The target was a bacterial HEPN domain-containing protein, with this sequence: MKGDKIGVVRAWFKKAENDLITAEHTMKLKHPPCDTVCFHAQQCAEKYLKGFLTFHEIDFPKTHSLEDLVSLCRDKSSSIESELEGIETLSSYGVEVRYPDEIYYDIPKEDALEAIDIAKRVKAVILKYLEGKI

The starting design was a 64-residue minibinder: QLEILFEEVYQAYREKQEAAEAYERAVESGASKDVIDDAYDDALDAQSDYDYAAVIYLVELENQ

This is the structural model for those sequences.
Amino acid sequence: MKGDKIGVVRAWFKKAENDLITAEHTMKLKHPPCDTVCFHAQQCAEKYLKGFLTFHEIDFPKTHSLEDLVSLCRDKSSSIESELEGIETLSSYGVEVRYPDEIYYDIPKEDALEAIDIAKRVKAVILKYLEGKI
Amino acid sequence: QLEILFEEVYQAYREKQEAAEAYERAVESGASKDVIDDAYDDALDAQSDYDYAAVIYLVELENQ
Repeated sequence: MKGDKIGVVRAWFKKAENDLITAEHTMKLKHPPCDTVCFHAQQCAEKYLKGFLTFHEIDFPKTHSLEDLVSLCRDKSSSIESELEGIETLSSYGVEVRYPDEIYYDIPKEDALEAIDIAKRVKAVILKYLEGKI
Repeated sequence: QLEILFEEVYQAYREKQEAAEAYERAVESGASKDVIDDAYDDALDAQSDYDYAAVIYLVELENQ
């Protein structure tokens, strides 16, 4: 049982890392599709939060709402929400916004870079809370 | 090697198409919300896998 949980957490984090890698490498393209970058930045954050909840054995609904996931994380750590300031910026790039219209507005490169930075902050915060435990 | 990366892109593309079609079938058949949500999440995972494989290939191609 304990090994199954940690394996699931690591699977979430591996998927999140693939999203971050995708976002960063997409920015290396000559004409990067910045909407794709922002989507993967949001996915990275979402999956790190789901891994954190999985580690703490908190059930979460089938949701893509970063706000809902952060709220659940706060129930385990009262300080985590304040360390994730700015995460609401990523909510506009989530599947709930993107799915109805797969052709998005041109997103400036600066916004895509900000999205990557926010995703990296979420990663760093989550890994800090789980340091030595996974 | 570009040949290995291209095969990975092709396989990920096939899986993405299959998952998207499964989602469309779930919606068209009027499946339960849970079934539709599961198919949607599977399609998102397959899309993410494809995007990853594709960008790794494109970056390597540009380095040739």

The site had two parts. The target's helices supplied a face that included D19, I21, T22, H25, F39, H40 and K47, while its loops supplied L29, K30, K62, H64 and the stretch from V95 to D101. At the outset, the binder made nearly all its contacts through its second helix, and its first helix offered only Y23, against target Y99. Every structure and every effect on binding here came from computation rather than measurement.

Each variant was built on the best design so far, which we'll call the reference. We began with A39F and D51F, both in the binder's second helix. A39 had no lasting contact with the target, whereas D51 lay against target H40 and hydrogen-bonded to it. The variant scored far below the starting design. The model could no longer place the binder with confidence. A phenyl ring at 51 may have crowded the site, although the other new ring could also have been responsible.

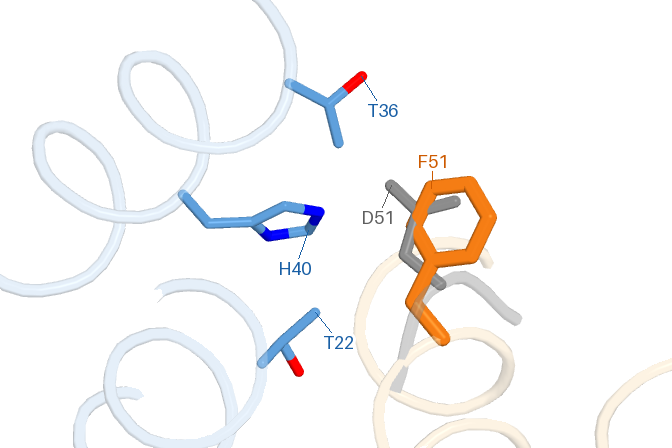
Binder mutation D51F beside target T22, T36 and H40, with the old side chain in gray, the new one in orange and target residues in blue. In every panel, a dashed line is a polar contact in that particular model; the description keeps to bonds found in a majority of the models.

Next came L44G and Y52R, on the same helix. L44 had touched target V95, and Y52 had rested on target N18 and I21. Predicted binding was sharply reduced, and no reliable complex emerged. Glycine removes a nonpolar side chain and tends to loosen helices, while arginine puts a charge where a ring was, so either could have done the damage.

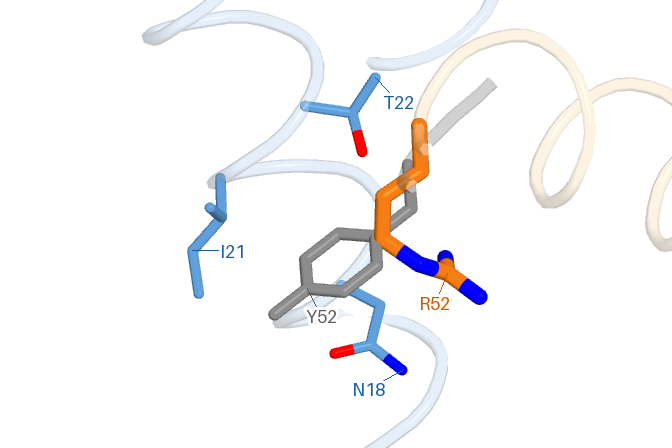
Binder mutation Y52R, shown with target N18, I21 and T22.

In the binder's first helix, V9A and Q17V changed two residues that had no consistent partner on the target. Predicted binding was essentially unchanged. Neither new side chain engaged the target, which probably explains the result, though binder L44 did pick up target H64. The starting design remained the reference.

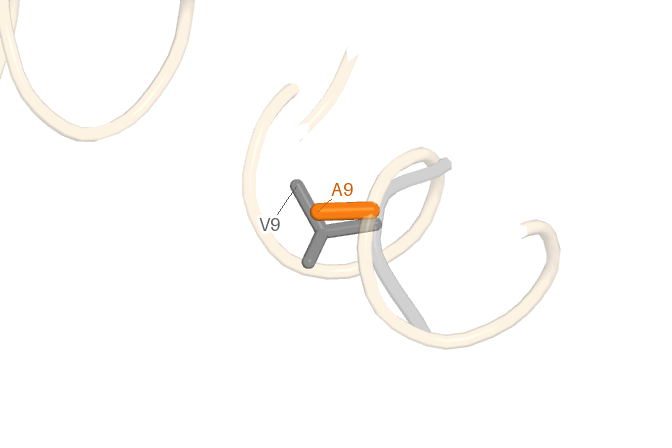
Binder mutation V9A, with no target residue near enough to draw.

The following variant combined K16Q and E24D in the first helix with I56F in the second. Of the old residues, only I56 had a regular partner, target H25. This one scored above the reference, and all three mutations were carried forward. Binder Q16 now hydrogen-bonded to the backbone of target R98 and touched P100, D24 met target Y99 with a hydrogen bond, and F56 spanned target I21 and H25. Binder Y13 and Q17 also settled against the target's Y99–P100 segment. Recruiting the first helix plausibly helped, as might the broader ring at 56, but their contributions could not be separated.

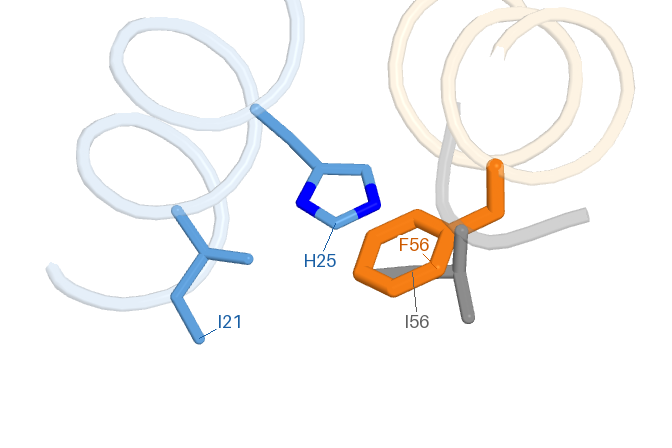
Binder mutation I56F next to target I21 and H25.

On that background came Q47F, S48T and D51H, in the middle of the second helix. Q47 had leaned on target F39 and R98, S48 had hydrogen-bonded to target D19, and D51 had touched target T36 while bonding to H40. By the model, this variant was much less likely to bind. Its position on the target was uncertain. All three side chains had grown, which suggests that this part of the interface had little spare room.

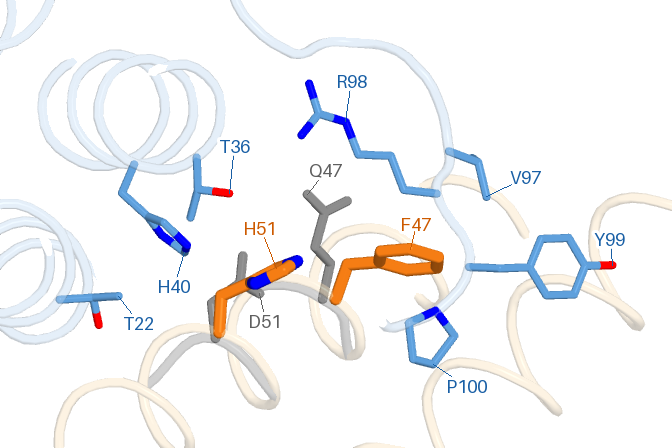
Binder mutations D51H and Q47F, laid onto the earlier design's pose, with target T22, T36, H40 and V97 through P100.

Then we had S48E and Y50L. S48 was the partner of target D19, and its helix neighbor Y50 sat against target P100 with a hydrogen bond to D101. The pair was predicted to weaken binding greatly, leaving no trustworthy arrangement of the two proteins. A glutamate near target D19 would bring like charges together, and leucine lacks tyrosine's hydroxyl, so there were two reasonable suspects.

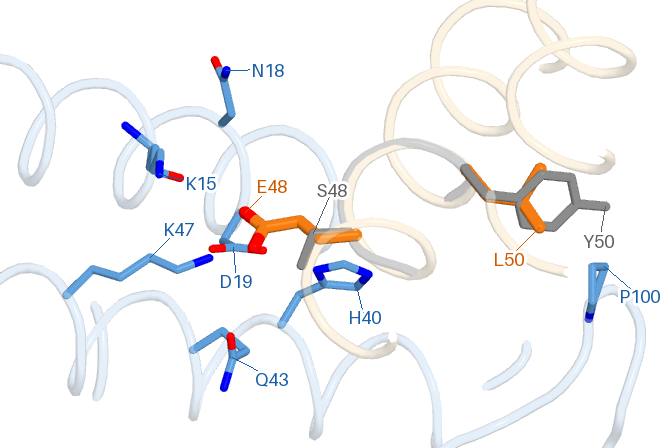
Binder mutations S48E and Y50L, superimposed on the earlier design's pose, among target residues including D19, K47 and P100.

Q16F, Q47D and E62L were spread across both helices. Q16 had contacted the target's R98 backbone and P100, and Q47 had met target F39 and R98. Near the binder's end, E62 had lain along target L29 and K30, bonding to the K30 backbone. The result scored far below the reference, and the model did not settle on a complex. Losing the side chains that bonded to the target's backbone may have mattered, as may the shorter, charged residue at 47.

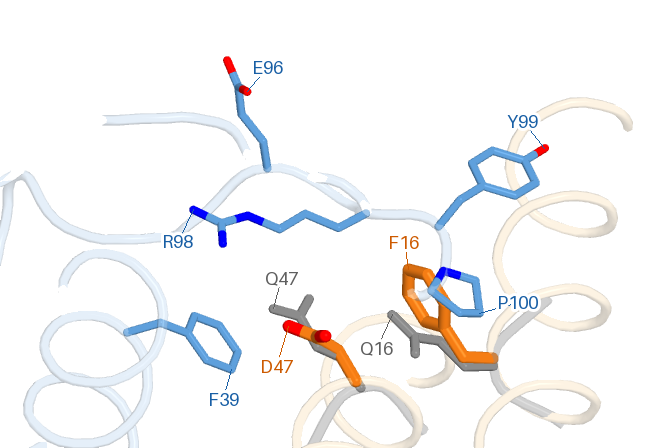
Binder mutations Q47D and Q16F, placed on the earlier design's pose, with target F39, E96, R98, Y99 and P100.

Another variant paired E21Y with F56L. E21, in the first helix, had touched target Y99, and F56 had covered target I21 and H25. Predicted binding fell steeply. Binder Y21 made a backbone hydrogen bond with target Y99, but L56 had no sustained contact. Binder Q17, Q47 and Y52 also let go of target Y99, R98 and I21, respectively. The new bond apparently could not make up for thinner packing along both helices.

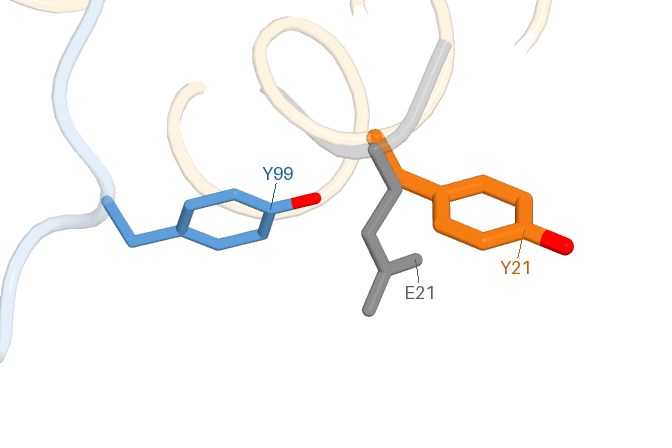
Binder mutation E21Y alongside target Y99.

D51S, F56V and E62M all lay in the second helix. The old residues had contacted the target at T36 and H40, at I21 and H25, and at L29 and K30, in that order. The model rated this variant far less likely to bind and gave no dependable placement. Valine may have been too short to replace the ring at 56, as leucine seemed to be, but two hydrogen-bonding carboxylates had also gone.

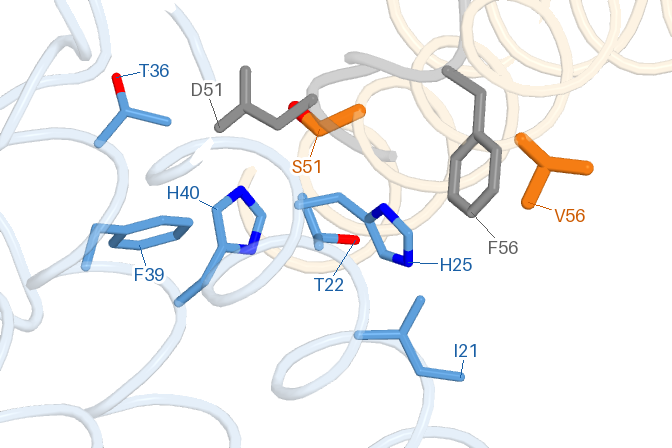
Binder mutations D51S and F56V with target I21, T22, H25, T36, F39 and H40.

Now consider A20V and D51G. A20, in the first helix, had rested on target Y99, while D51 still touched target T36 and hydrogen-bonded to H40. Together they were predicted to strengthen binding, and this became the reference. V20 reached across target V97, R98 and Y99, whereas G51 only grazed target T22 and H40. Binder S48 gained a hydrogen bond to target K47, although some packing on target I21 and H25 was lost. Valine probably filled space against the loop, and removing the side chain at 51 may have let the second helix sit differently. Neither mutation was tested alone.

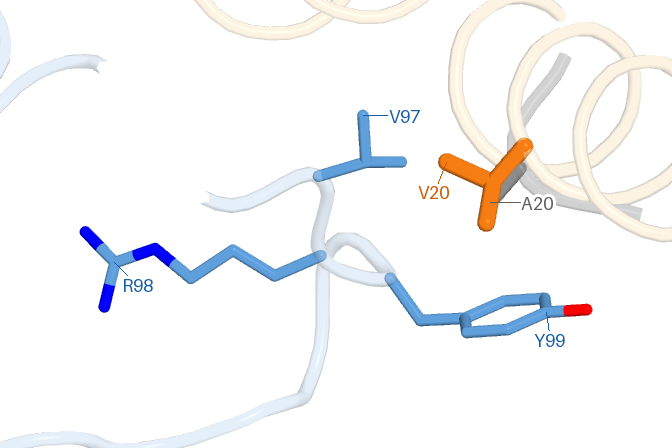
Binder mutation A20V against target V97, R98 and Y99.

Y40F and L44T followed, in the second helix. Y40 had lain against target H64 and V97 and bonded to the backbone of V95, and L44 had touched target F39, H64 and V97. The variant scored about level with the reference and was not kept. F40 lost the hydrogen bond but contacted target H64 and V95 through V97, while T44 retained target F39 and H64. Elsewhere, binder D38 gained packing on target K62, and binder V20 and E62 gave up some contacts. The gains and losses may simply have balanced.

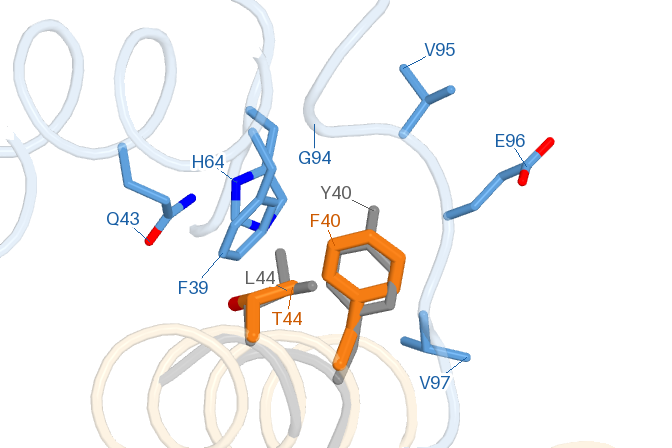
Binder mutations Y40F and L44T near target F39, Q43, H64 and G94 through V97.

With Q16L and G51N, the residues replaced were the glutamine that held the target's R98 backbone and P100, and the glycine that skimmed target T22 and H40. Predicted binding was greatly reduced. L16 kept target P100 but lost the backbone bond. N51 hydrogen-bonded to target H40, and packing on target H25 and V95 increased, yet binder S48 lost target K47 and binder L58 lost target L29. The contacts surrendered seem to have been worth more than those gained.

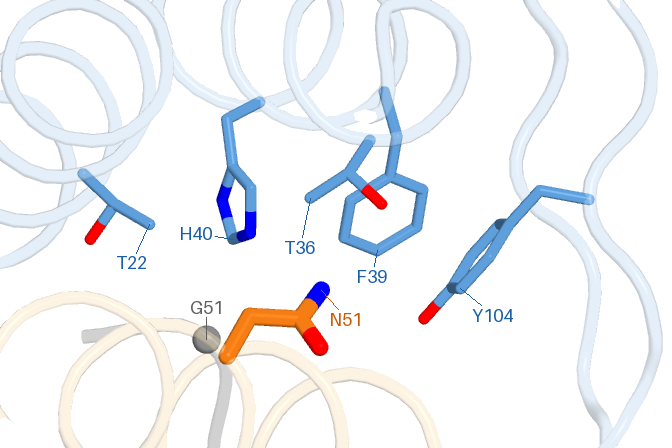
Binder mutation G51N among target T22, T36, F39, H40 and Y104.

Y23S and V55L changed one residue in each helix. Y23 had leaned on target V97, and V55 had nestled among target T22, H25 and T26. This variant scored far lower than the reference, with no convincing bound structure. Serine would leave much of the ring's space empty, and leucine might overfill a spot that suited valine.

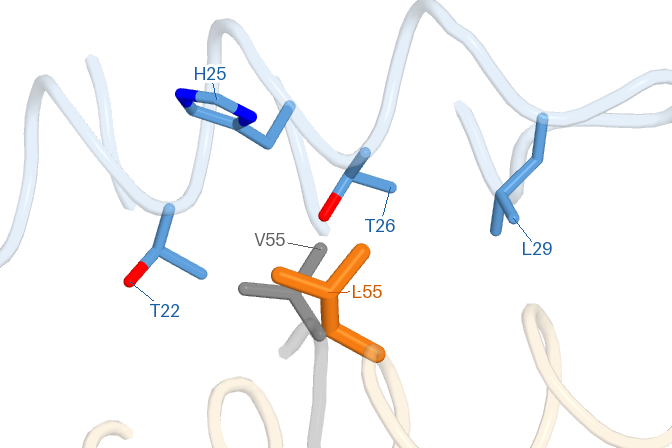
Binder mutation V55L with target T22, H25, T26 and L29.

Then came V20S and S48M. V20 had spanned target V97 through Y99, and S48 had hydrogen-bonded to both D19 and K47 of the target. Binding became much less likely, by the model, which could not position the binder reliably. Methionine is a long, nonpolar substitute for a hydroxyl between two charged groups, and serine offers the loop less surface than valine. Either mismatch could account for the loss.

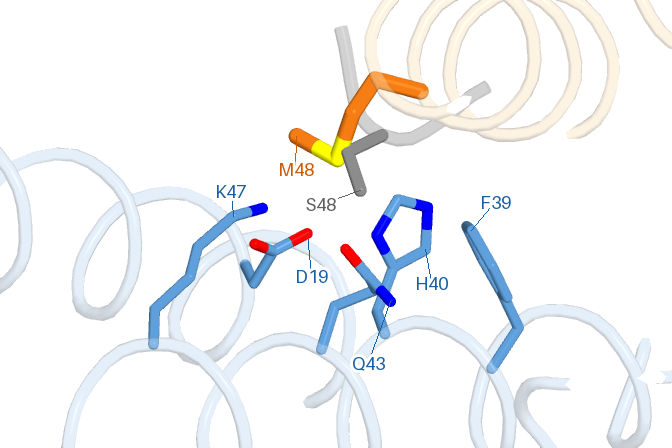
Binder mutation S48M beside target D19, F39, H40, Q43 and K47.

In Q17G and L58Y, the first-helix glutamine had touched target Y99 and the second-helix leucine had touched target L29. The combination was predicted to weaken binding severely. The complex was too uncertain to read new contacts from, so a helix loosened by glycine or a poorly fitting tyrosine remained guesses.

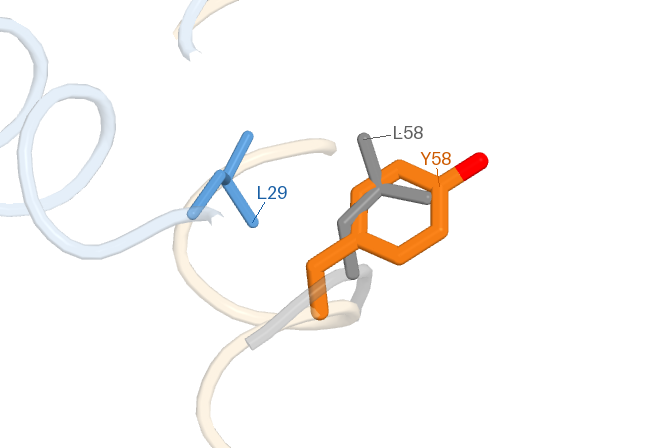
Binder mutation L58Y, overlaid on the earlier design's pose, with target L29.

Q1N and E21D each shortened a side chain by one carbon. Q1, at the binder's tip, had no stable target contact, and E21 had lain against target Y99. Predicted binding improved, and both mutations were kept. N1 stayed out of the interface, while D21 preserved the contact with target Y99 and added a hydrogen bond to it. The shorter carboxylate may have been better placed, though the effect belonged to the pair.

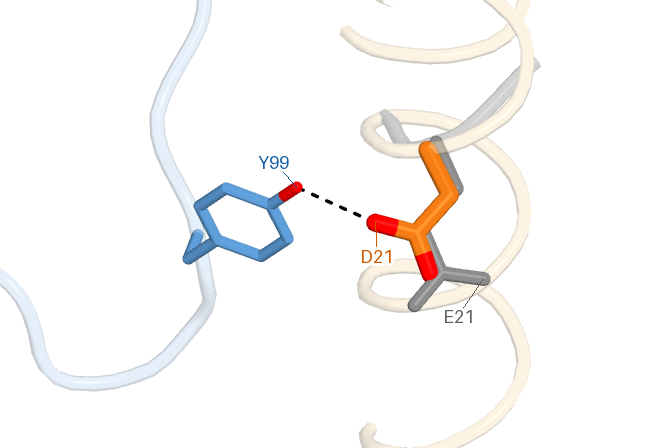
Binder mutation E21D next to target Y99.

From that reference came V9A and Q17L. V9 still had no regular partner, and Q17 rested on target Y99. The variant scored above the reference and replaced it. A9 remained uninvolved, while L17 lay across target Y99 and P100, and binder D21 stopped packing against Y99. Leucine's nonpolar surface plausibly suited those two rings. V9A had made no clear difference alongside Q17V, but that was before the first helix was broadly engaged, so the comparison did not isolate leucine.

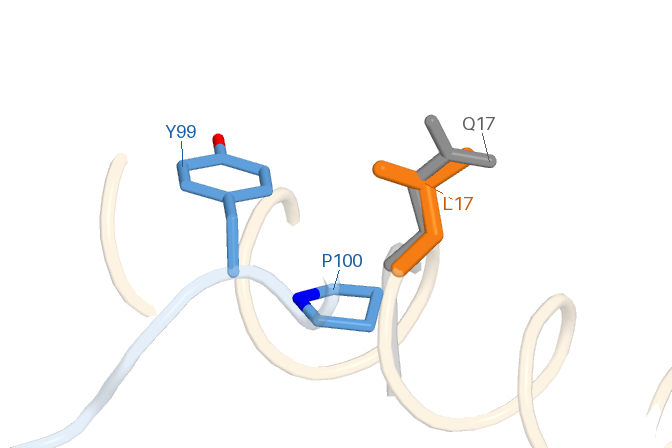
Binder mutation Q17L with target Y99 and P100.

That design was the best overall. It scored far above the start, had a confidently predicted interface, and carried Q1N, V9A, K16Q, Q17L, A20V, E21D, E24D, D51G and I56F.

Its sequence was: NLEILFEEAYQAYREQLEAVDAYDRAVESGASKDVIDDAYDDALDAQSDYGYAAVFYLVELENQ

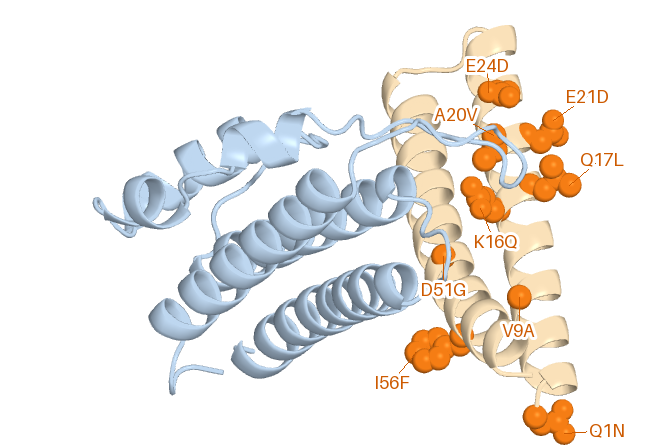
The whole final complex, with the target in pale blue, the binder in pale orange and side chains that differ from the start as orange spheres.

So what did this target want from a binder? The predictions favored engaging the target's V97–P100 loop with the first helix as well as the second. On the binder, that meant aromatic or nonpolar side chains at Y13, L17, V20 and Y23, a glutamine at 16 to bond to the target's backbone, and short acidic residues at 21 and 24, near target Y99.

Along the second helix, they favored a small hydroxyl at 48 between target D19 and K47, glycine at 51, a compact valine at 55, and an aromatic ring at 56 over target I21 and H25. Binder D38 and D41 held target K62 and H64 at one end, binder Q47 and Y50 met target F39 and P100 in the middle, and binder L58 and E62 covered target L29 and K30 at the other. Binder positions 40 and 44 tolerated phenylalanine and threonine together.

Because mutations always came in groups, the warnings apply less certainly to any single residue. The predictions went against variants that put larger side chains at binder positions 48 or 55, placed rings at 51, shrank 20, 23 or 56, or removed the hydrogen-bonding groups at 16, 50 or 62.